# Reading a nanobody's interface with GrpE

The starting design was a nanobody set against the helices of bacterial GrpE, the nucleotide exchange factor for DnaK. Every structure and effect described here was predicted, with no input from binding measurements.

Target sequence: MSTFDPQRRQQLLETLAQWVDDLAEAEPSPPGAATDEDTAQAPAPDLFTLLSQLTALTRETQLQGRATNRLHTELTGKMDTMNGQIESLGGQVGGLESVVRKVSDVRREARLEVISEILDVRDRFVRGLEEAQRRLAAIPRWSVRFAQRPVLEALVQGNALACERLDDVLRRFEVREIACLGKPFNPTLMQASEVAQTTEAAPGTVLAVFRAGYTTGDRVLRFADVKVATS

Starting nanobody: QVQLVESGGGLVQPGGSLRLSCAASGRPFNYLPMNWVRQPPGKGLEWVSGIGWSGGTKTYADSVEGRFTIIRDNDKKMVYLQMTSLKTEDTAVYYCARTVSLGSASDYEGQGTQVTVSS

Here is the predicted structure of the unmutated complex.
């Protein structure tokens, strides 16, 4: 079962529909309550307060739904932009490969400029993906926004695939990502921007990659930016 | 479409060590978090550990913290679970997955890998 239960999602949507219908027909009751319990023998002074809190929760849930819709729109818009950029860059890279297989100094410099732009686009996609994953993880289980997790998860997976396709393009230009995660720190390929004490890994082990590094042939195009274990 | 294959399980004595492997084929993989989940005999599924795609965020269930280490190698498309100080209650079928599902073992595409800890 995914993180979304279709029956729970349907129940949440039906509850929201009922709350909307109730709001259209009735105004929230003012604070102040009868003393009698009506279902669970709860004290009557709390009944009006409970109805007021339920009304506030309903409004808060509607506001959260609007925030989720805005986030979905932002993510969808960024995906469309990224897909357009990938197709444009892919066309440029393919044309260069077919025309300029026999390298001159001019061709090499144009290739490196295209690669640099592809790396910049990849960095933007990766940052967007990190933010989307962070926001996805922050969605509460009982939120109206939780019912929209499958859409957000699909967007995250689409962005992840786009990033992998950018890596394929880089590989066709013999650009390789520096293998960092779980490897010993290598200062000729990597820059340690953070260190962490841990017993989970030997000192000098790369714990995380903040920014990917790249090589072309034997040259380093960009150092990786990593987090390293220390004693 | 990603296919995940678990391996590395076996029979081990209490206090022993094992290293589970999860091989991914297909994509996306490199930019998504990965998780280990286990099902002890006759019990429901429980989450064991998770790791972010960059390897910077590692999380563990309380029952395994300090004993298990999750590692990933994006170049090889592998996720590992290094298990030490194994206990009999660690006996379970272990699954790797991108998304944690605690409903049913049939929700996982892999067969899982059996870990048995007994004297």
């Amino acid at each position: 079962m995914s993180t979304f239960d279709p029956q729970r999602r349907q129940q949440l949507l039906e509850t929201l529909a009922q709350w909307v219908d109730d709001l259209a027909e009735a105004e929230p009751s003012p604070p102040g309550a009868a003393t009698d319990e009506d279902t669970a023998q709860a004290p009557a002074p709390d009944l009006f307060t409970l109805l007021s809190q339920l009304t506030a929760l309903t409004r808060e849930t509607q506001l959260q739904g609007r925030a989720t819709n805005r986030l979905h729109t932002e993510l969808t818009g960024k995906m469309d932009t990224m897909n357009g950029q990938i197709e444009s860059l892919g066309g440029q890279v393919g044309g260069l490969e077919s025309v300029v297989r026999k390298v001159s100094d001019v061709r090499r410099e144009a290739r490196l400029e295209v690669i640099s732009e592809i790396l910049d686009v990849r960095d933007r996609f990766v940052r967007g993906l990190e933010e989307a994953q962070r926001r996805l993880a922050a969605i509460p289980r009982w939120s109206v926004r939780f019912a929209q997790r499958p859409v957000l998860e699909a967007l995250v997976q689409g962005n992840a695939l786009a990033c992998e396709r950018l890596d394929d393009v880089l590989r066709r230009f013999e650009v390789r990502e520096i293998a960092c995660l779980g490897k010993p720190f290598n200062p000729t390929l990597m820059q340690a921007s953070e260190v962490a004490q841990t017993t989970e890994a030997a000192p000098g082990t790369v714990l995380a990659v903040f920014r990917a590094g790249y090589t072309t042939g034997d040259r380093v195009l960009r150092f990786a930016d990593v987090k390293v274990a220390t004693s | 479409q990603v296919q995940l294959v678990e391996s590395g399980g076996g029979l081990v004595q209490p206090g022993g060590s094992l290293r589970l492997s999860c091989a991914a084929s297909g994509r996306p993989f490199n930019y998504l978090p990965m998780n280990w989940v286990r099902q002890p005999p006759g019990k429901g599924l429980e989450w064991v550990s998770g790791i972010g795609w960059s390897g910077g965020t590692k999380t563990y269930a309380d029952s395994v913290e300090g004993r298990f280490t999750i590692i990933r190698d994006n170049d090889k498309k592998m996720v590992y679970l290094q298990m030490t100080s194994l206990k009999t209650e660690d006996t379970a079928v272990y699954y790797c997955a991108r998304t944690v599902s605690l409903g049913s073992a049939s929700d996982y595409e892999g067969q899982g890998t059996q870990v048995t800890v007994s004297s």

Numbering runs sequentially along each chain, without an antibody scheme. The nanobody's CDR1 loop made most of the contacts. Its Y31 lay against GrpE's V126, L129, A160, C163 and E164 and hydrogen-bonded to R122 and D167. Nearby, R27 formed a salt bridge with target D168, and P28 rested on target Q157, A160 and L161. From CDR2, W53 leaned on GrpE's V126 and E130.

Each round altered the incumbent, the best nanobody so far.

## 1. D107W

D107W gave far lower predicted affinity. This CDR3 aspartate had no persistent contact with GrpE, yet the variant could not be placed reliably. The contacts did not explain why.

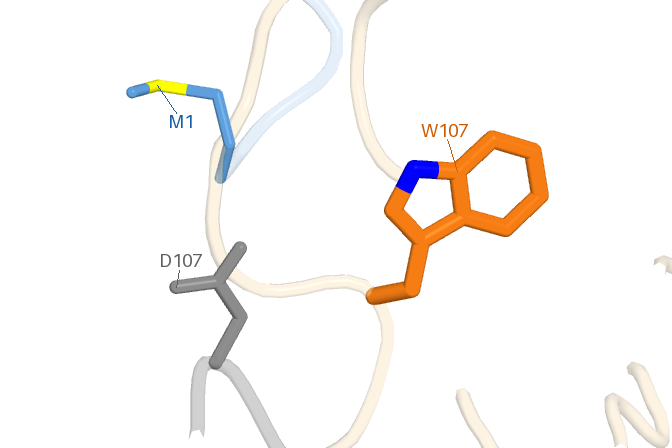
D107W overlaid on the earlier pose near target M1, with the old side chain gray, the new one orange and the target blue. Dashes in these pictures mark polar contacts in a single prediction; the discussion ignores those that don't recur across predictions.

## 2. Y31L, G55I and S101F

With Y31L, G55I and S101F, predicted affinity was much lower, and no trustworthy pose emerged. G55 had only grazed target L181, and S101 had no stable partner. Leucine cannot make Y31's side-chain hydrogen bonds, a plausible cause, though the substitutions were not separated.

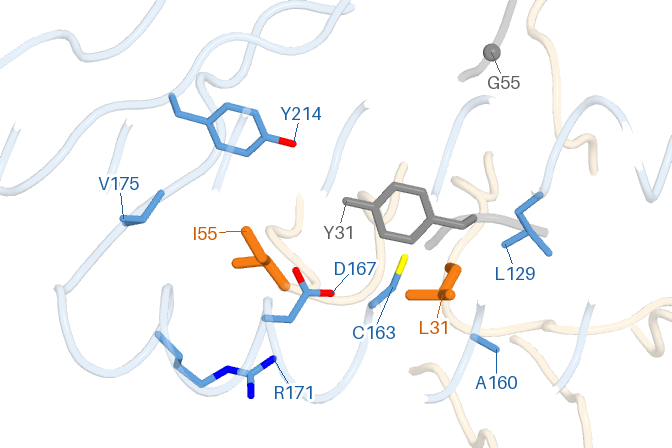
Y31L and G55I, with target residues including L129, A160, C163 and D167.

## 3. P28L, N30G and D107A

Predicted affinity was far lower for P28L, N30G and D107A together. P28 had sat against the target helix and N30 against its E164, while D107 had no steady partner. Glycine may have loosened CDR1, but the variant's placement was too uncertain to tell.

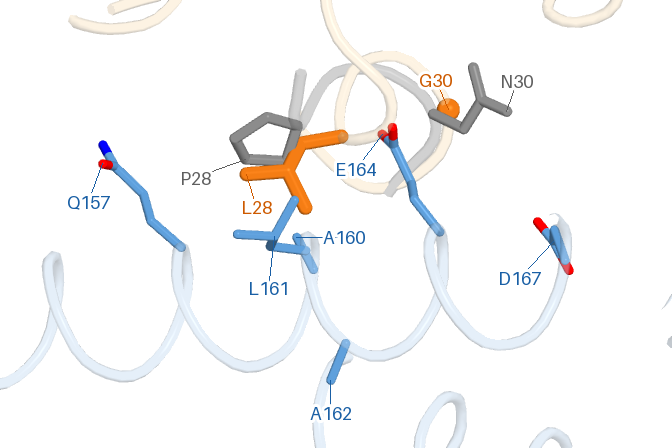
P28L and N30G overlaid on the earlier pose, with target Q157, A160, L161 and E164.

## 4. P28L, W53H and V100L

P28L, W53H and V100L gave far higher predicted affinity, and all three were carried forward. The pose shifted. L28 packed against target A160, L161 and E164 and made a backbone hydrogen bond to E164, while the nanobody's F29 and N30 lost theirs. H53 gave up tryptophan's contact with target V126 but hydrogen-bonded to E130. In CDR3, L100 reached target E153, V156 and Q157, where the shorter valine had found no lasting contact.

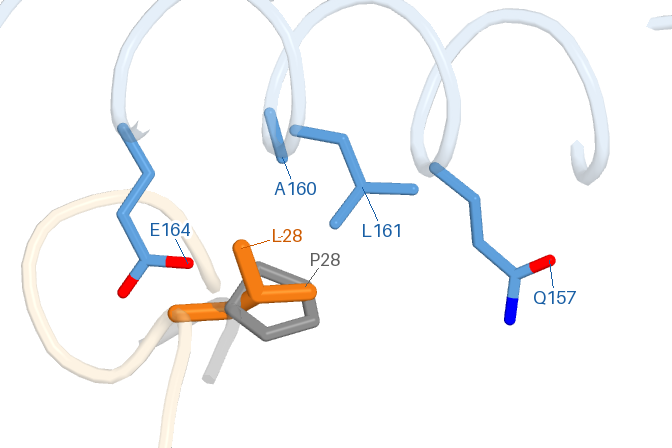
P28L beside target Q157, A160, L161 and E164.

## 5. H53Y, L100A and L102P

Combining H53Y, L100A and L102P left predicted affinity far lower than the new incumbent's, with no dependable pose. Alanine probably could not fill L100's place, tyrosine may have disturbed the bond to target E130, and proline could have distorted CDR3 where L102 had brushed target A137.

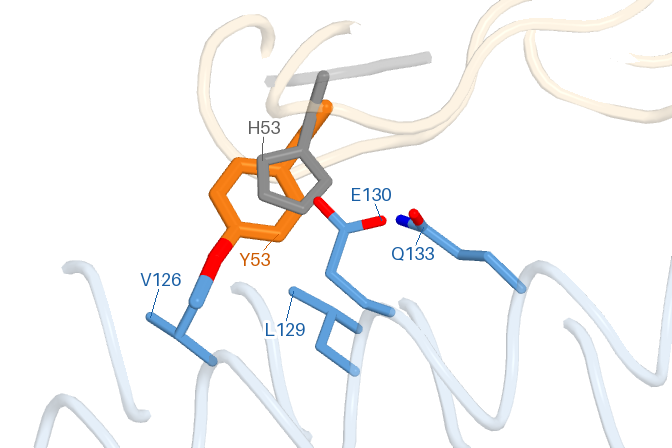
H53Y with target V126, L129, E130 and Q133.

## 6. L28G, S101T and A105V

The variant carrying L28G, S101T and A105V had lower predicted affinity. G28 kept the backbone bond to target E164 but lost leucine's packing. T101 added target Q133 to serine's contacts with L136 and A137, and position 105 remained unengaged. Losing hydrophobic cover over target A160 and L161 seemed the likeliest cost, although the salt bridge from nanobody D73 to target K183 also went.

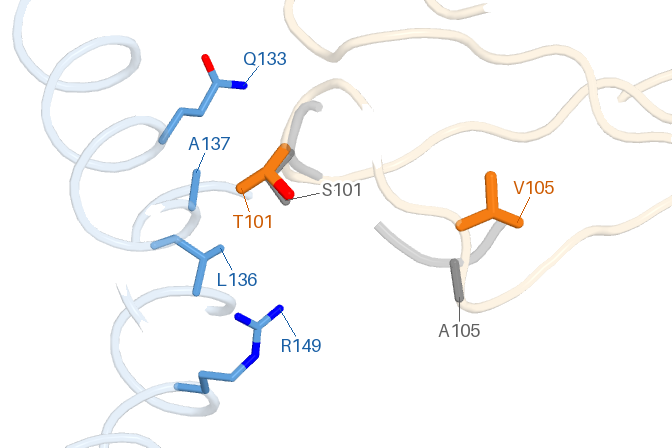
S101T and A105V with target Q133, L136, A137 and R149.

## 7. H53W, S54N and S101A

Predicted affinity came out far lower with H53W, S54N and S101A. W53 packed more broadly but lost the hydrogen bond to target E130, while N54 added bonds to E130 and the target's V209 backbone. A101 no longer held target L136 and A137, and both L28 and L100 lost some contacts. The gains around CDR2 apparently could not offset these losses.

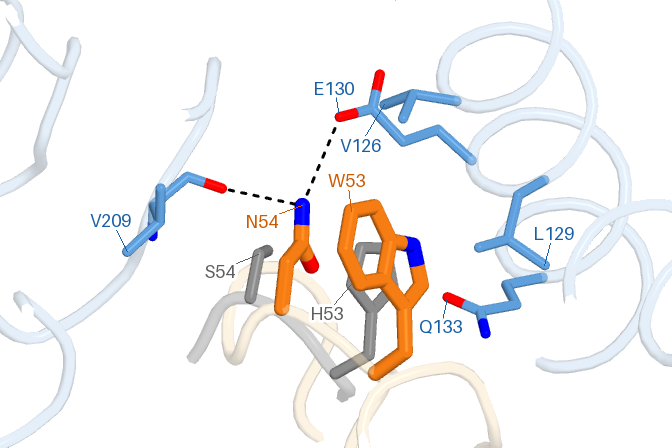
H53W and S54N with target V126, L129, E130, Q133 and V209.

## 8. S54N

On its own, S54N gave higher predicted affinity and was kept. Serine had already paired backbone to backbone with V209, on a GrpE strand. Asparagine preserved that pairing and added a side-chain hydrogen bond to the same residue's backbone, a natural role for an amide. This suggested that round 7's loss involved its other substitutions.

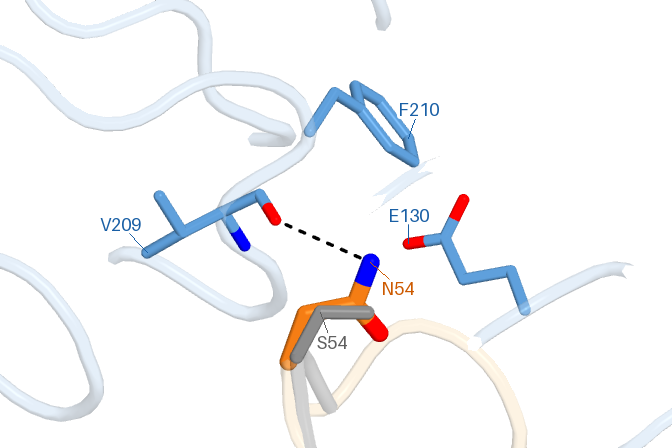
S54N beside target E130, V209 and F210.

## 9. L100V

Reverting to valine with L100V made predicted affinity far lower. Leucine's packing against target E153, V156 and Q157 gave way to glancing contacts with R141, R149 and E153. The pose moved, and Y31 lost its bond to target R122. Leucine's extra reach therefore appeared to help seat the whole nanobody.

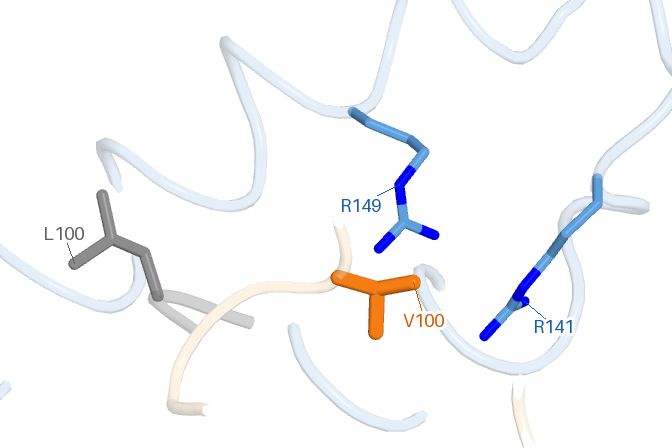
L100V near target R141 and R149, with the old binder overlaid on the new pose.

## 10. K58R, L100T and S101N

K58R, L100T and S101N together yielded lower predicted affinity. R58 exchanged lysine's salt bridge with target E200 for a hydrogen bond to the L207 backbone. T100 bonded to target R149 but lacked leucine's packing, and N101 let go of target Q133, L136 and A137. The new polar contacts seemed a poor trade.

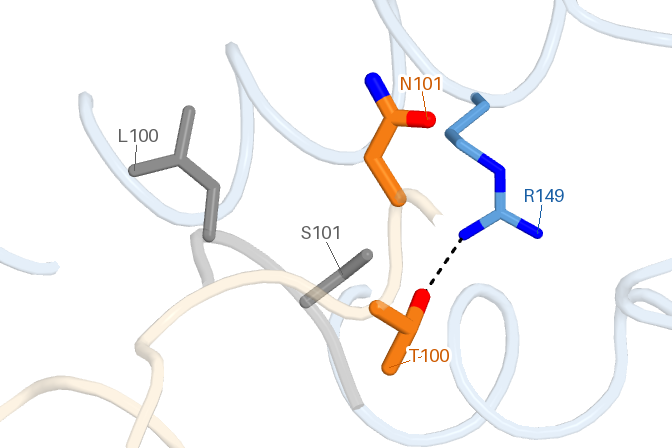
L100T and S101N near target R149, with the old binder overlaid on the new pose.

## 11. G55N

For G55N, predicted affinity was lower. Glycine had lightly touched target L181, L207 and A208, whereas asparagine only skimmed L181. Next door, N54 lost its bonds to target V209, and H53 its bond to E130. Glycine's small size or backbone freedom may have let CDR2 settle against the strand.

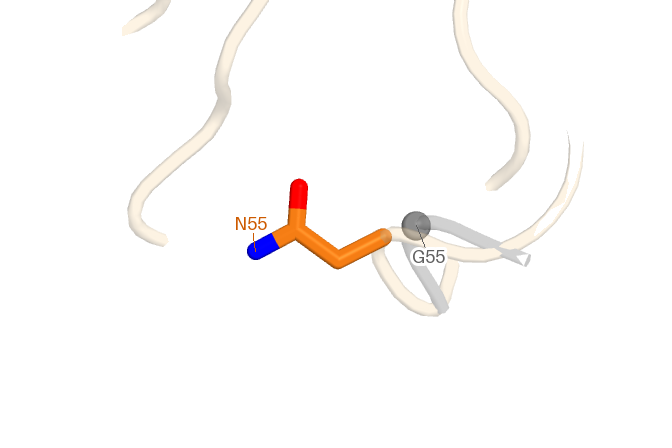
G55N, with the old binder overlaid on the new pose and no target residue near enough to draw.

## 12. A105P

A105P brought higher predicted affinity and joined the incumbent. Alanine had made no consistent contact, but proline packed against target R141, although S101 lost touch with target A137. The ring may also have stiffened CDR3. Valine here, in round 6, had made no such contact.

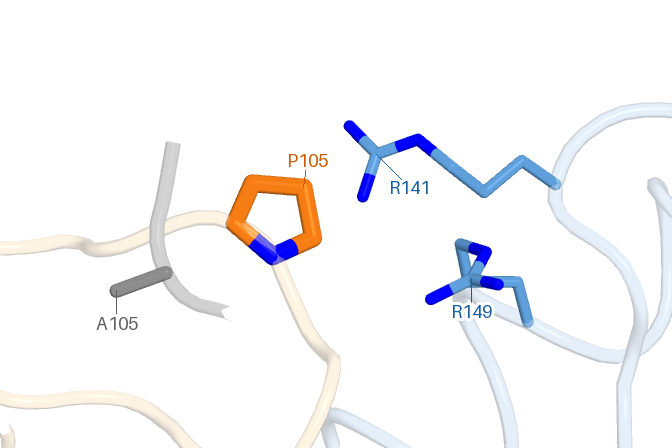
A105P near target R141 and R149, with the old binder overlaid on the new pose.

## 13. Y31E, L32R and L102F

Predicted affinity was much lower with Y31E, L32R and L102F, and the complex had no convincing arrangement. Both leucines had been peripheral, whereas Y31 had been extensively packed. Glutamate there would put a negative charge near target E164 and D167, one possible cause.

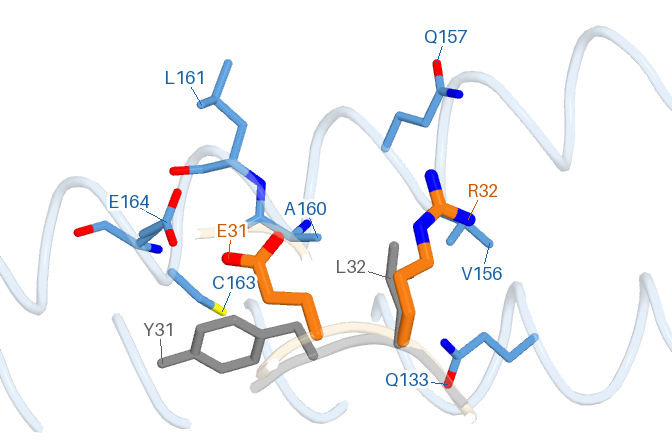
Y31E and L32R overlaid on the earlier pose, with target Q133, V156, A160 and E164.

## 14. Y31K

The single substitution Y31K gave far lower predicted affinity, and the nanobody could no longer be positioned with confidence. Despite the acidic target residues nearby, lysine apparently could not replace a ring that packed against GrpE's L129, A160 and C163 while its hydroxyl bonded to R122 and D167.

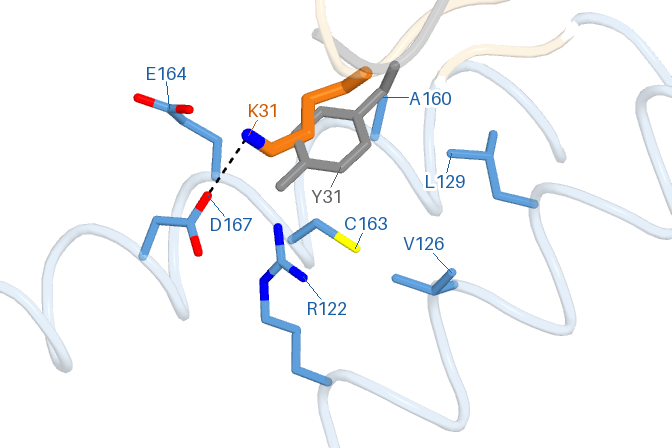
Y31K among target R122, L129, A160, C163, E164 and D167.

## The resulting design

The best design was the incumbent from round 12, carrying P28L, W53H, S54N, V100L and A105P. Its predicted affinity was far higher than the start's, and its interface was modelled with confidence.

Final nanobody: QVQLVESGGGLVQPGGSLRLSCAASGRLFNYLPMNWVRQPPGKGLEWVSGIGHNGGTKTYADSVEGRFTIIRDNDKKMVYLQMTSLKTEDTAVYYCARTLSLGSPSDYEGQGTQVTVSS

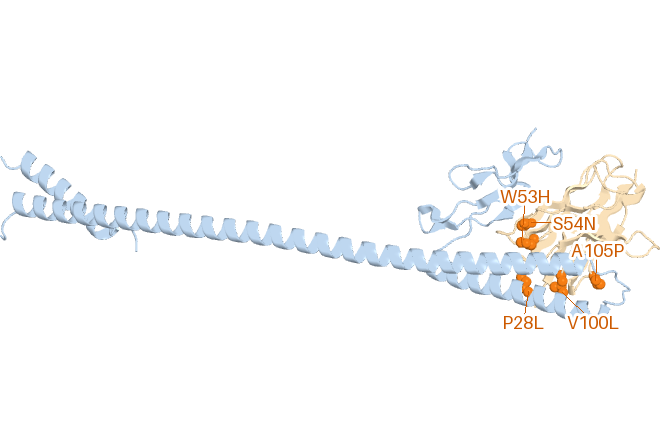
The final complex, with GrpE pale blue, the nanobody pale orange and side chains differing from the start as orange spheres.

## What GrpE wants from a binder

Against the helices, the predictions favored tyrosine at nanobody position 31, combining packing with hydrogen bonds, and leucine at 100, long enough to reach target V156. At the strand, they favored asparagine at 54 with glycine beside it at 55. Proline suited 105, against target R141. Single substitutions supported each of these choices.

Leucine at 28, histidine at 53, lysine at 58 and serine at 101 also contributed contacts, but were only tested in combinations. The predictions argued against charged replacements at 31, shorter side chains at 100 and added bulk at 55, and for caution at D107 despite its lack of steady target contact.